The target is a type II toxin-antitoxin system RelE/ParE family toxin from Bacillota, or possibly one domain of it.

Target sequence: MIINDEIKLYDEIVEHAALLGELPFRYPLMKTPVLRAKGYRVLVVHSYLVFYVVMGDVVQIRRILHGKRKYEFLL

Starting nanobody, numbered sequentially along the chain: QVQLQESGGGLVQAGGSLRLSCAASGSILYIIEWDWDRQAPGKQRELVATIDVLGLTDYADSVKGRFTISRDNAKNTVYLQMNSLKPEDTAVYYCNARIQTRSGYTEDYWGQGTQVTVSS

The predicted pose of the binder on its target:
Amino acid sequence: MIINDEIKLYDEIVEHAALLGELPFRYPLMKTPVLRAKGYRVLVVHSYLVFYVVMGDVVQIRRILHGKRKYEFLL
Amino acid sequence: QVQLQESGGGLVQAGGSLRLSCAASGSILYIIEWDWDRQAPGKQRELVATIDVLGLTDYADSVKGRFTISRDNAKNTVYLQMNSLKPEDTAVYYCNARIQTRSGYTEDYWGQGTQVTVSS
Repeated sequence: MIINDEIKLYDEIVEHAALLGELPFRYPLMKTPVLRAKGYRVLVVHSYLVFYVVMGDVVQIRRILHGKRKYEFLL
Repeated sequence: QVQLQESGGGLVQAGGSLRLSCAASGSILYIIEWDWDRQAPGKQRELVATIDVLGLTDYADSVKGRFTISRDNAKNTVYLQMNSLKPEDTAVYYCNARIQTRSGYTEDYWGQGTQVTVSS
């Protein structure tokens, strides 16, 4: 369930992610094999990690994760 | 401005262990990836280990099973635990951080290096 503060945060994340369409290669490919093989790049918005890929002219948001959590067991 | 400072280097006997640390300070928005590189005299700098924002790692074949990279995000610090050291591990070790800045770019920062010498 999304509350008002979370809705404002998600709208801001969506706004920043939408701007990736203008400069999709702005952030470099991740270096580690698992993420690099998937073509992942990352944008940080208010401690959220927005993982995306560039598929031709299309930017696809693949995951949005909070930066304070440990993720190695959530992959 | 961001600065990286390595520590923990020194002289150690073959078969021994060392733990390197690298702390980042300054205007840091977010650290995306950490690397440890090394450069032996007369050789090119080579990647030793990397750890990303999710904690996933990769290692050079020459150090797999002996070296472990880890990070402490609360301290903006990366570590390299180096076990079963060999004379061929002798090098200057450099940390690197790939940092996302307020300008919207990801920038690389390097430390000054710390000497590791492994005697036989």

All structures and effects described here come from a computational model and have not been checked by experiment.

## Mutant 1

Arg98Tyr + Gln100Glu, in the binder's CDR3, gives a large predicted loss against the starting design. Arg98 originally hydrogen-bonds to the backbone of target Leu29, and Gln100 to that of target Val42 and Val44. The mutant cannot be placed reliably, so the cause is uncertain, although both mutations remove hydrogen-bond donors that backbone carbonyls may need.

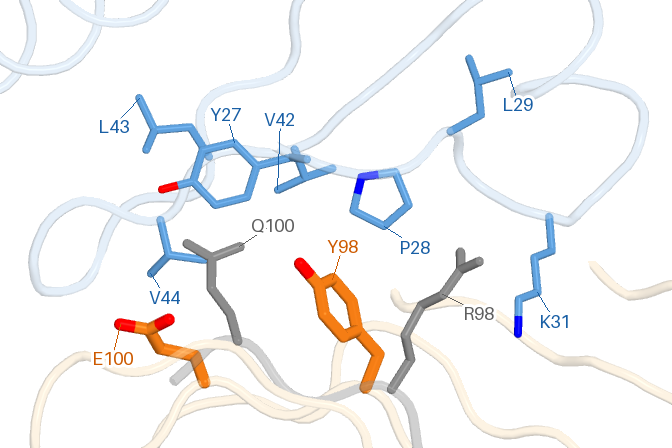
Arg98Tyr + Gln100Glu near target Leu29, Val42 and Val44, with old side chains gray, new ones orange and target residues blue. Dashes in these pictures mark polar contacts in a single prediction; some don't hold up in repeat predictions, and the text doesn't count them.

## Mutant 2

Asp35Asn + Gly104Ala is computed to be unfavorable. In CDR1, Asn35 still touches target Lys31 but lacks the charge for aspartate's salt bridge, a plausible cost. Ala104 in CDR3 adds contact with target His16, while binder Tyr30 and Leu54 lose contacts elsewhere.

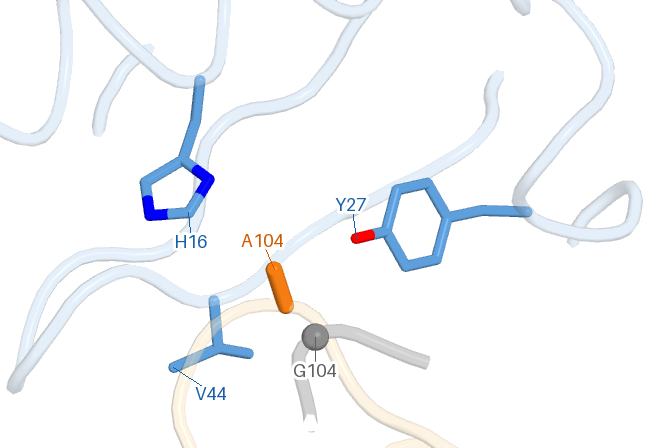
Gly104Ala near target His16 and Tyr27, with the old binder overlaid on the new pose.

## Mutant 3

With Thr50Leu, predicted binding is stronger. Threonine at this CDR2 position only grazes target Lys31 and Thr32, whereas the longer leucine rests against both. It probably benefits from the hydrocarbon stem of the lysine, which offers a nonpolar surface despite its charged tip. This mutant becomes the current lead.

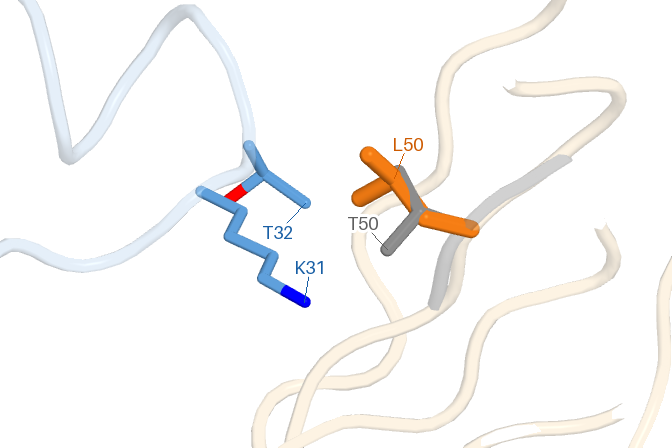
Thr50Leu beside target Lys31 and Thr32.

## Mutant 4

The predicted effect of Asp52Tyr + Thr57Glu, both in CDR2, is strongly negative. Asp52 in the current lead lies against target Met30 and hydrogen-bonds to target Thr32, which Thr57 only brushes. A bulky ring may not fit in place of the aspartate, but no dependable structure emerges to show this.

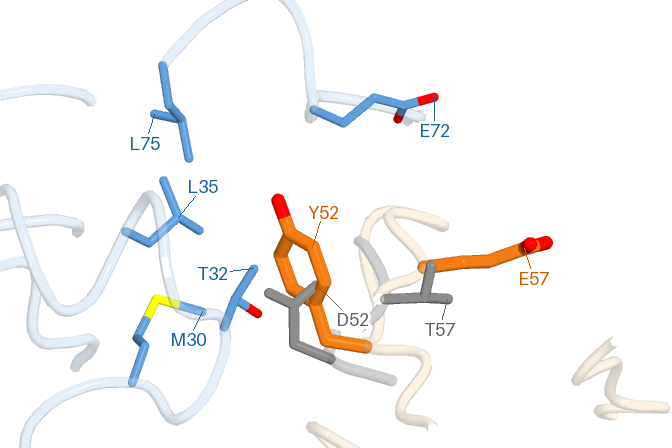
Asp52Tyr + Thr57Glu near target Met30 and Thr32.

## Mutant 5

Asp35Glu + Gly104Asp leaves predicted binding about the same. Glu35 preserves the salt bridge to target Lys31, and the backbone hydrogen bond at binder position 104 moves from target Tyr27 to Arg26. A few other contacts disappear without a net penalty, including the bond from binder Gln100 to target Val42.

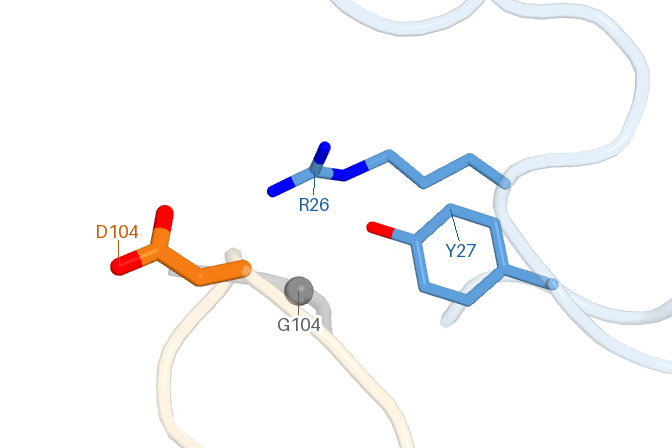
Gly104Asp beside target Arg26 and Tyr27.

## Mutant 6

Leu54Val is computed to be neutral. This CDR2 residue sits in a hydrophobic patch, where leucine touches target Leu35 and Phe51. Valine keeps Phe51 and exchanges Leu35 for target Tyr71 and Leu75, apparently an even trade.

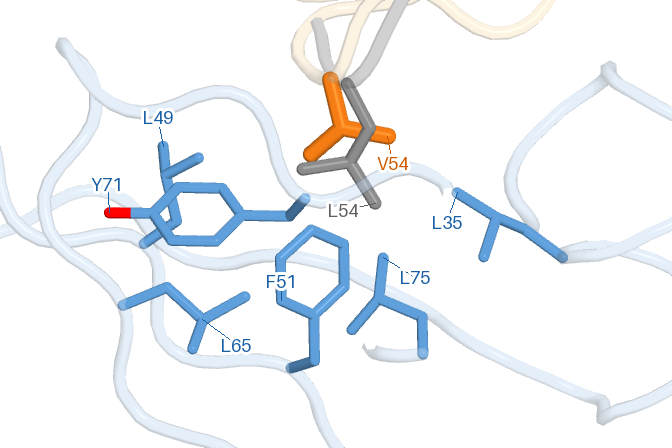
Leu54Val among target Leu35, Phe51, Tyr71 and Leu75.

## Mutant 7

On its own, Asp35Glu has no clear predicted effect. Either acid reaches target Lys31, whose flexible side chain can presumably accommodate the extra methylene. Binder Asp52 loses its contact with target Met30 at no evident cost.

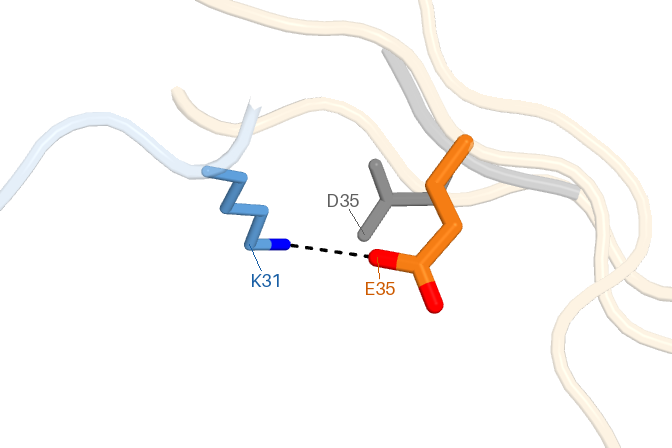
Asp35Glu beside target Lys31.

## Mutant 8

The mutant Glu33Asp + Leu54Val + Leu56Ile is less likely to bind, by the model. In CDR1, the shorter Asp33 loses contact with target Met30 and the hydrogen bond to the backbone of target Lys31. In CDR2, Val54 touches only target Phe51, and Ile56 gives up target Val34. These small losses may add up, but no single mutation can be blamed.

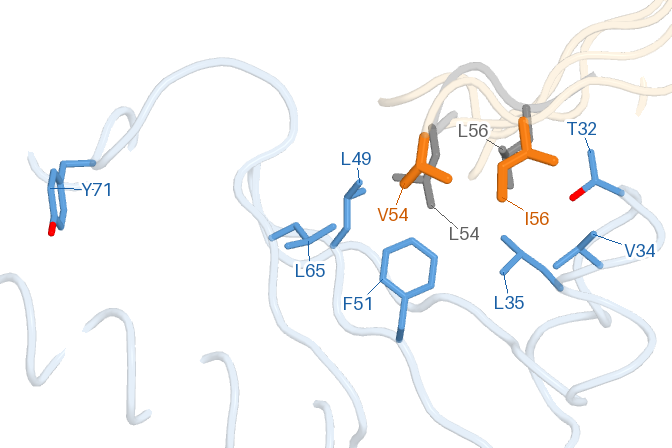
Leu54Val and Leu56Ile near target Thr32, Val34, Leu35 and Phe51.

## Mutant 9

Leu54Val + Asp58Asn brings neither a predicted gain nor a loss. Val54 settles as it did alone, and Asn58 lies against target Pro33 just as aspartate does. That CDR2 contact seems not to need a charge.

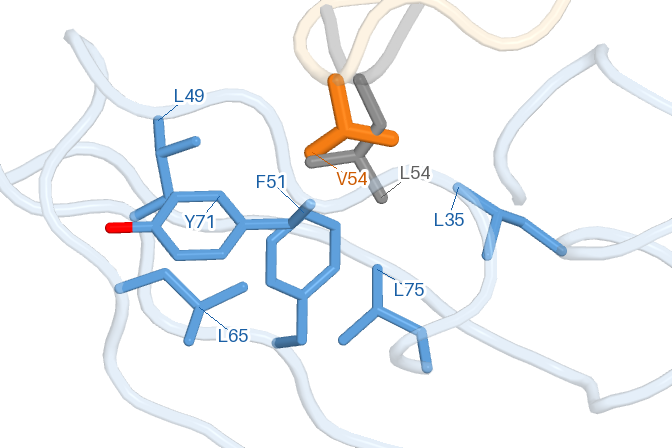
Leu54Val near target Phe51, Tyr71 and Leu75.

## Mutant 10

Predicted binding is weaker with Ile32Val + Leu50Thr. Val32 in CDR1 retains isoleucine's contacts with target Met30 and Val42, but Thr50 falls back from target Lys31 and Thr32. Since leucine alone was favorable at position 50, its removal is the likelier cause.

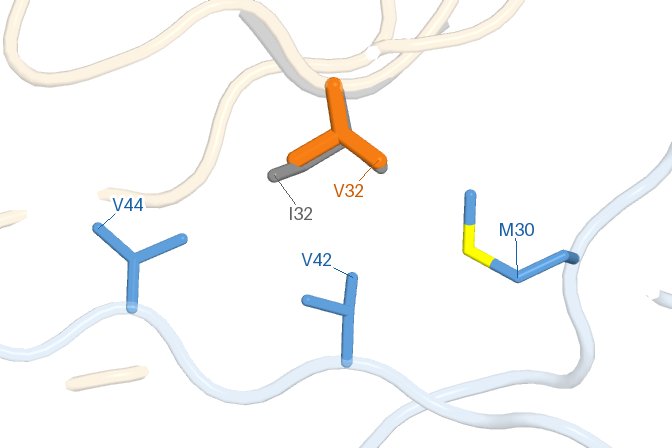
Ile32Val beside target Met30 and Val42.

## Mutant 11

Leu50Thr + Arg98Ala + Thr106Gln produces a predicted loss. Besides giving up the leucine, the binder loses arginine's contacts with target Pro28, Leu29 and Lys31, which alanine is too short to make. Gln106 leaves target Pro28 for Tyr27 and bonds to the backbone of target Val42, but binder Gln100 loses those same contacts, so CDR3 seems merely to redistribute them.

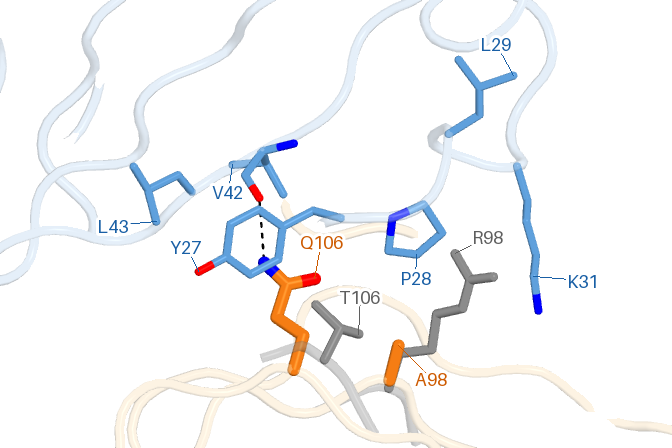
Thr106Gln and Arg98Ala near target Tyr27, Pro28, Leu29, Lys31 and Val42.

## Mutant 12

For Asp108Leu, the predicted effect is negative. The CDR3 aspartate is only just in reach of target Lys31, and leucine makes no lasting contact. Binder Arg98 loses its hold on target Leu29 and Lys31, and Gln100 loses target Tyr27, despite new contacts in the other loops. The acid may help position Arg98 and offset its repulsion from the lysine.

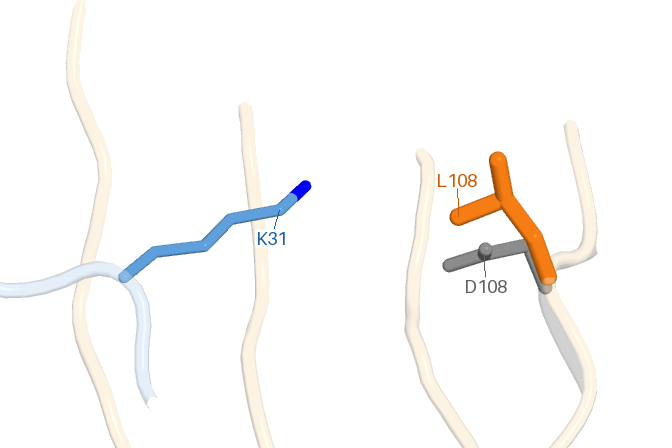
Asp108Leu near target Lys31.

## Mutant 13

Gly104Ile + Tyr105Asp is computed to be unfavorable. Both CDR3 residues gain contacts: Ile104 rests on target His16, Arg26 and Tyr27, and Asp105 forms a salt bridge with target Arg26. However, binder Arg98 loses target Lys31, and Gln100 loses target Tyr27 and Val42. Gains at the loop tip may come at the expense of the rest of the loop.

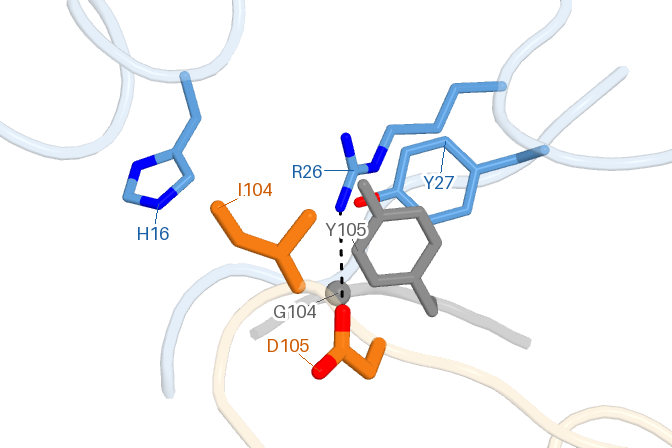
Gly104Ile + Tyr105Asp near target His16, Arg26 and Tyr27.

## Mutant 14

Tyr30Glu + Gly55Phe + Leu56Ile yields a predicted gain. In CDR1, Glu30 keeps target Val44 but loses target Leu49, and binder Leu29 now reaches Val44 too. In CDR2, Phe55 has no persistent partner, and Ile56 keeps target Thr32 and Leu35 but not Val34. These contacts do not explain the gain or single out a mutation. All three carry forward into the current lead.

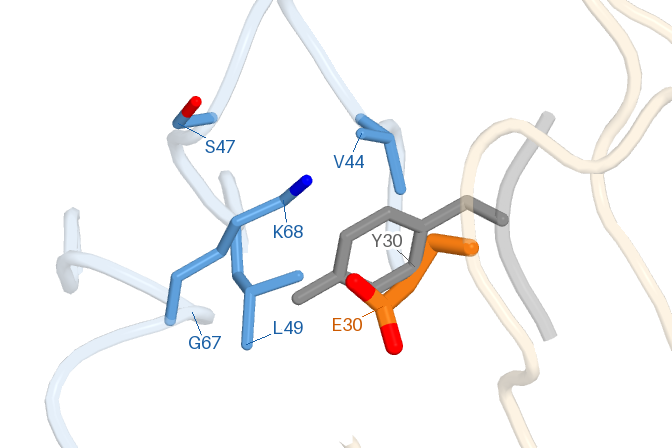
Tyr30Glu near target Val44 and Leu49.

## Mutant 15

With Asp35Ser + Arg98Tyr + Tyr105Trp, predicted binding is much weaker. Ser35 cannot form the salt bridge to target Lys31. Tyr98 keeps only target Pro28, losing Lys31 and the backbone bond to Leu29, and Trp105's closer contact with target Arg26 does not compensate. Removing the repulsion between arginine and lysine is evidently not enough either.

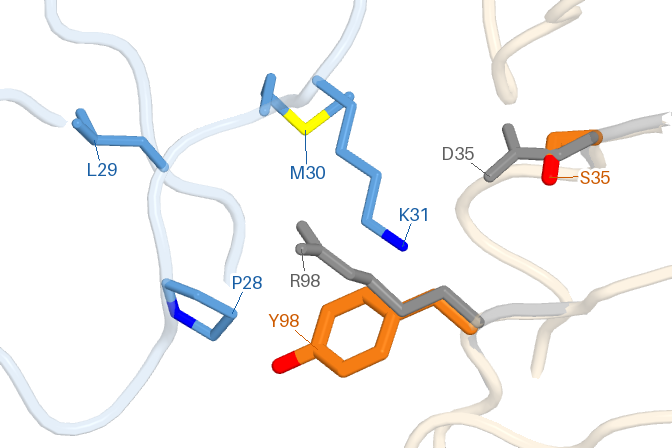
Arg98Tyr and Asp35Ser near target Pro28, Leu29 and Lys31.

## Mutant 16

Gly104Asp alone makes the current lead less likely to bind, by the model. Aspartate gains a salt bridge with target Arg26 and a hydrogen bond to target Tyr27, but these replace glycine's backbone bonds to both. Binder Gln100 also loses its bond to target Val42. Mutant 5 tolerated the same mutation, so glycine's advantage, perhaps its backbone freedom, seems to depend on context.

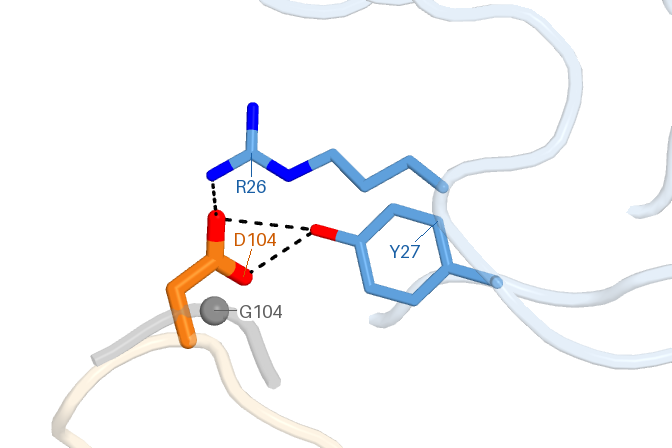
Gly104Asp next to target Arg26 and Tyr27.

## Mutant 17

The predicted effect of Asp35Glu + Leu54Val is positive. Glu35 maintains the salt bridge to target Lys31, while Val54 adds target Tyr71 to leucine's contacts with Phe51 and Leu75. Each mutation was neutral in an earlier lead, so the gain may depend on their pairing or on the changed neighbors, Phe55 and Ile56. Both join the current lead.

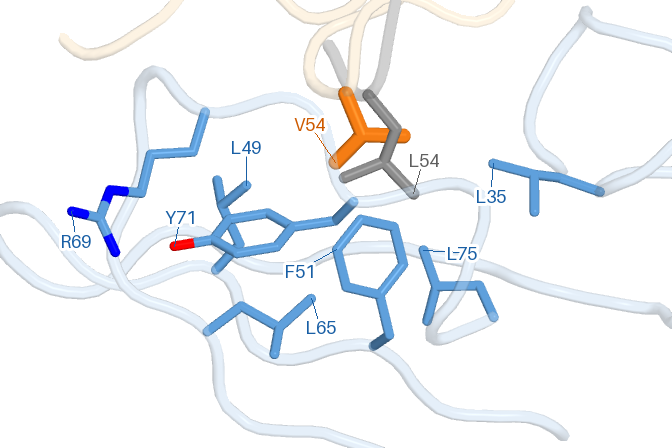
Leu54Val among target Phe51, Tyr71 and Leu75.

## Mutant 18

Val54Ser + Ile56Leu + Asp108Asn is computed to be highly unfavorable. Small, polar Ser54 hardly reaches the target's hydrophobic patch, and Leu56 loses target Glu72. Asn108 gives up the salt bridge that Asp108 makes with target Lys31 in the current lead, and binder Arg98 again loses that lysine. Lost packing and lost charge probably both contribute.

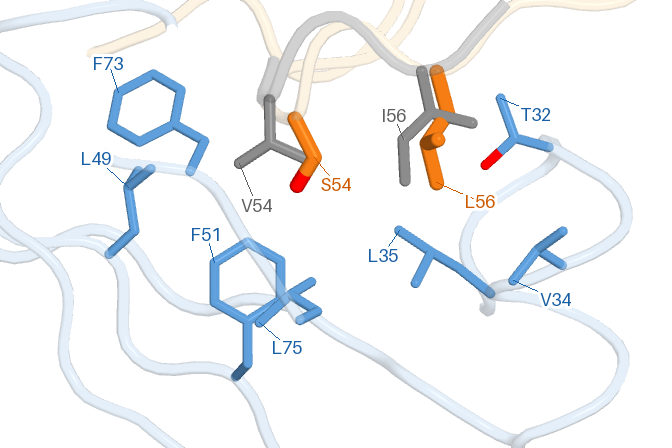
Val54Ser and Ile56Leu near target Thr32, Leu35, Phe51 and Leu75.

## Mutant 19

Ile31Pro + Glu33Asp, in CDR1, makes little predicted difference. Pro31 just grazes target Lys68, where isoleucine has no stable contact. Asp33 exchanges glutamate's packing on target Met30 and backbone bond to target Lys31 for a salt bridge with that lysine. Binder Asp108 loses its own bridge, so the lysine appears simply to swap partners.

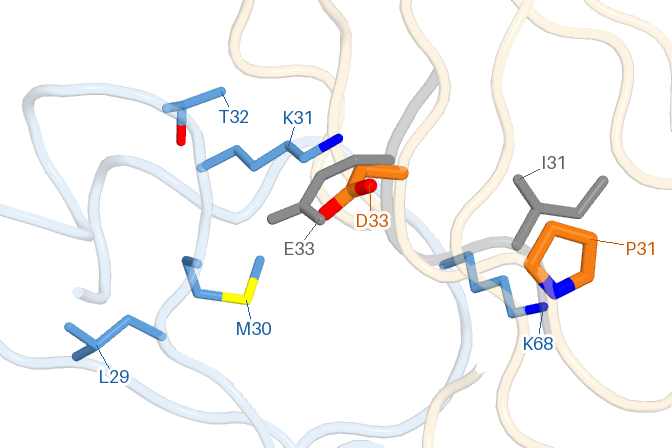
Ile31Pro + Glu33Asp near target Met30, Lys31 and Lys68.

## What the predictions favor

The best design is mutant 17, which carries Tyr30Glu + Asp35Glu + Thr50Leu + Leu54Val + Gly55Phe + Leu56Ile. Its predicted binding is much stronger than that of the starting design, with moderate confidence in the modelled interface.

Final sequence: QVQLQESGGGLVQAGGSLRLSCAASGSILEIIEWEWDRQAPGKQRELVALIDVVFITDYADSVKGRFTISRDNAKNTVYLQMNSLKPEDTAVYYCNARIQTRSGYTEDYWGQGTQVTVSS

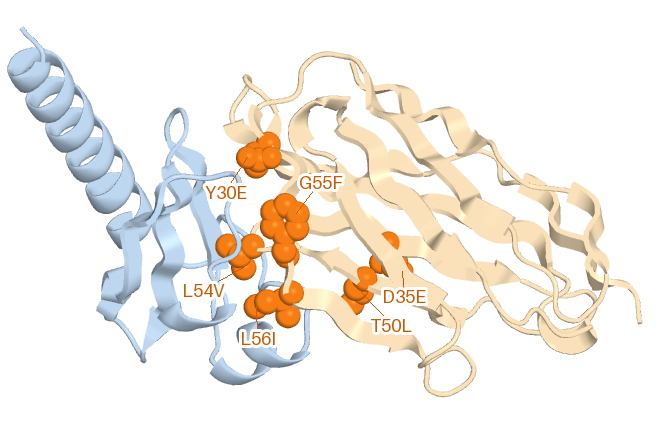
The final complex, with the target pale blue, the binder pale orange and side chains that differ from the start as orange spheres.

The predictions favor surrounding target Lys31 with both charge and packing. That means an acid at binder position 35, aspartate at 108 and leucine at 50, with Glu33 bonding to the lysine's backbone. Every mutant that removes the charge at 35 or 108 has weaker predicted binding, though only Asp108Leu tests this in isolation.

The target patch of Phe51, Tyr71 and Leu75 suits an aliphatic residue at binder position 54, with valine preferred to serine. Nearby in the final model, binder Ile56 covers target Thr32, Leu35 and Glu72, and Phe55 now rests on target Arg69 and Lys70. Binder Ile32 supplies nonpolar contact with target Met30 and Val42, and the small, polar Asp52 bonds to target Thr32.

In CDR3, the model favors keeping Arg98 and Gln100, which bond to the target's backbone, and glycine at 104. It argues against aromatic rings at 52 or 98, although these were tried only alongside other mutations, and against adding contacts at the loop tip that loosen those already in place.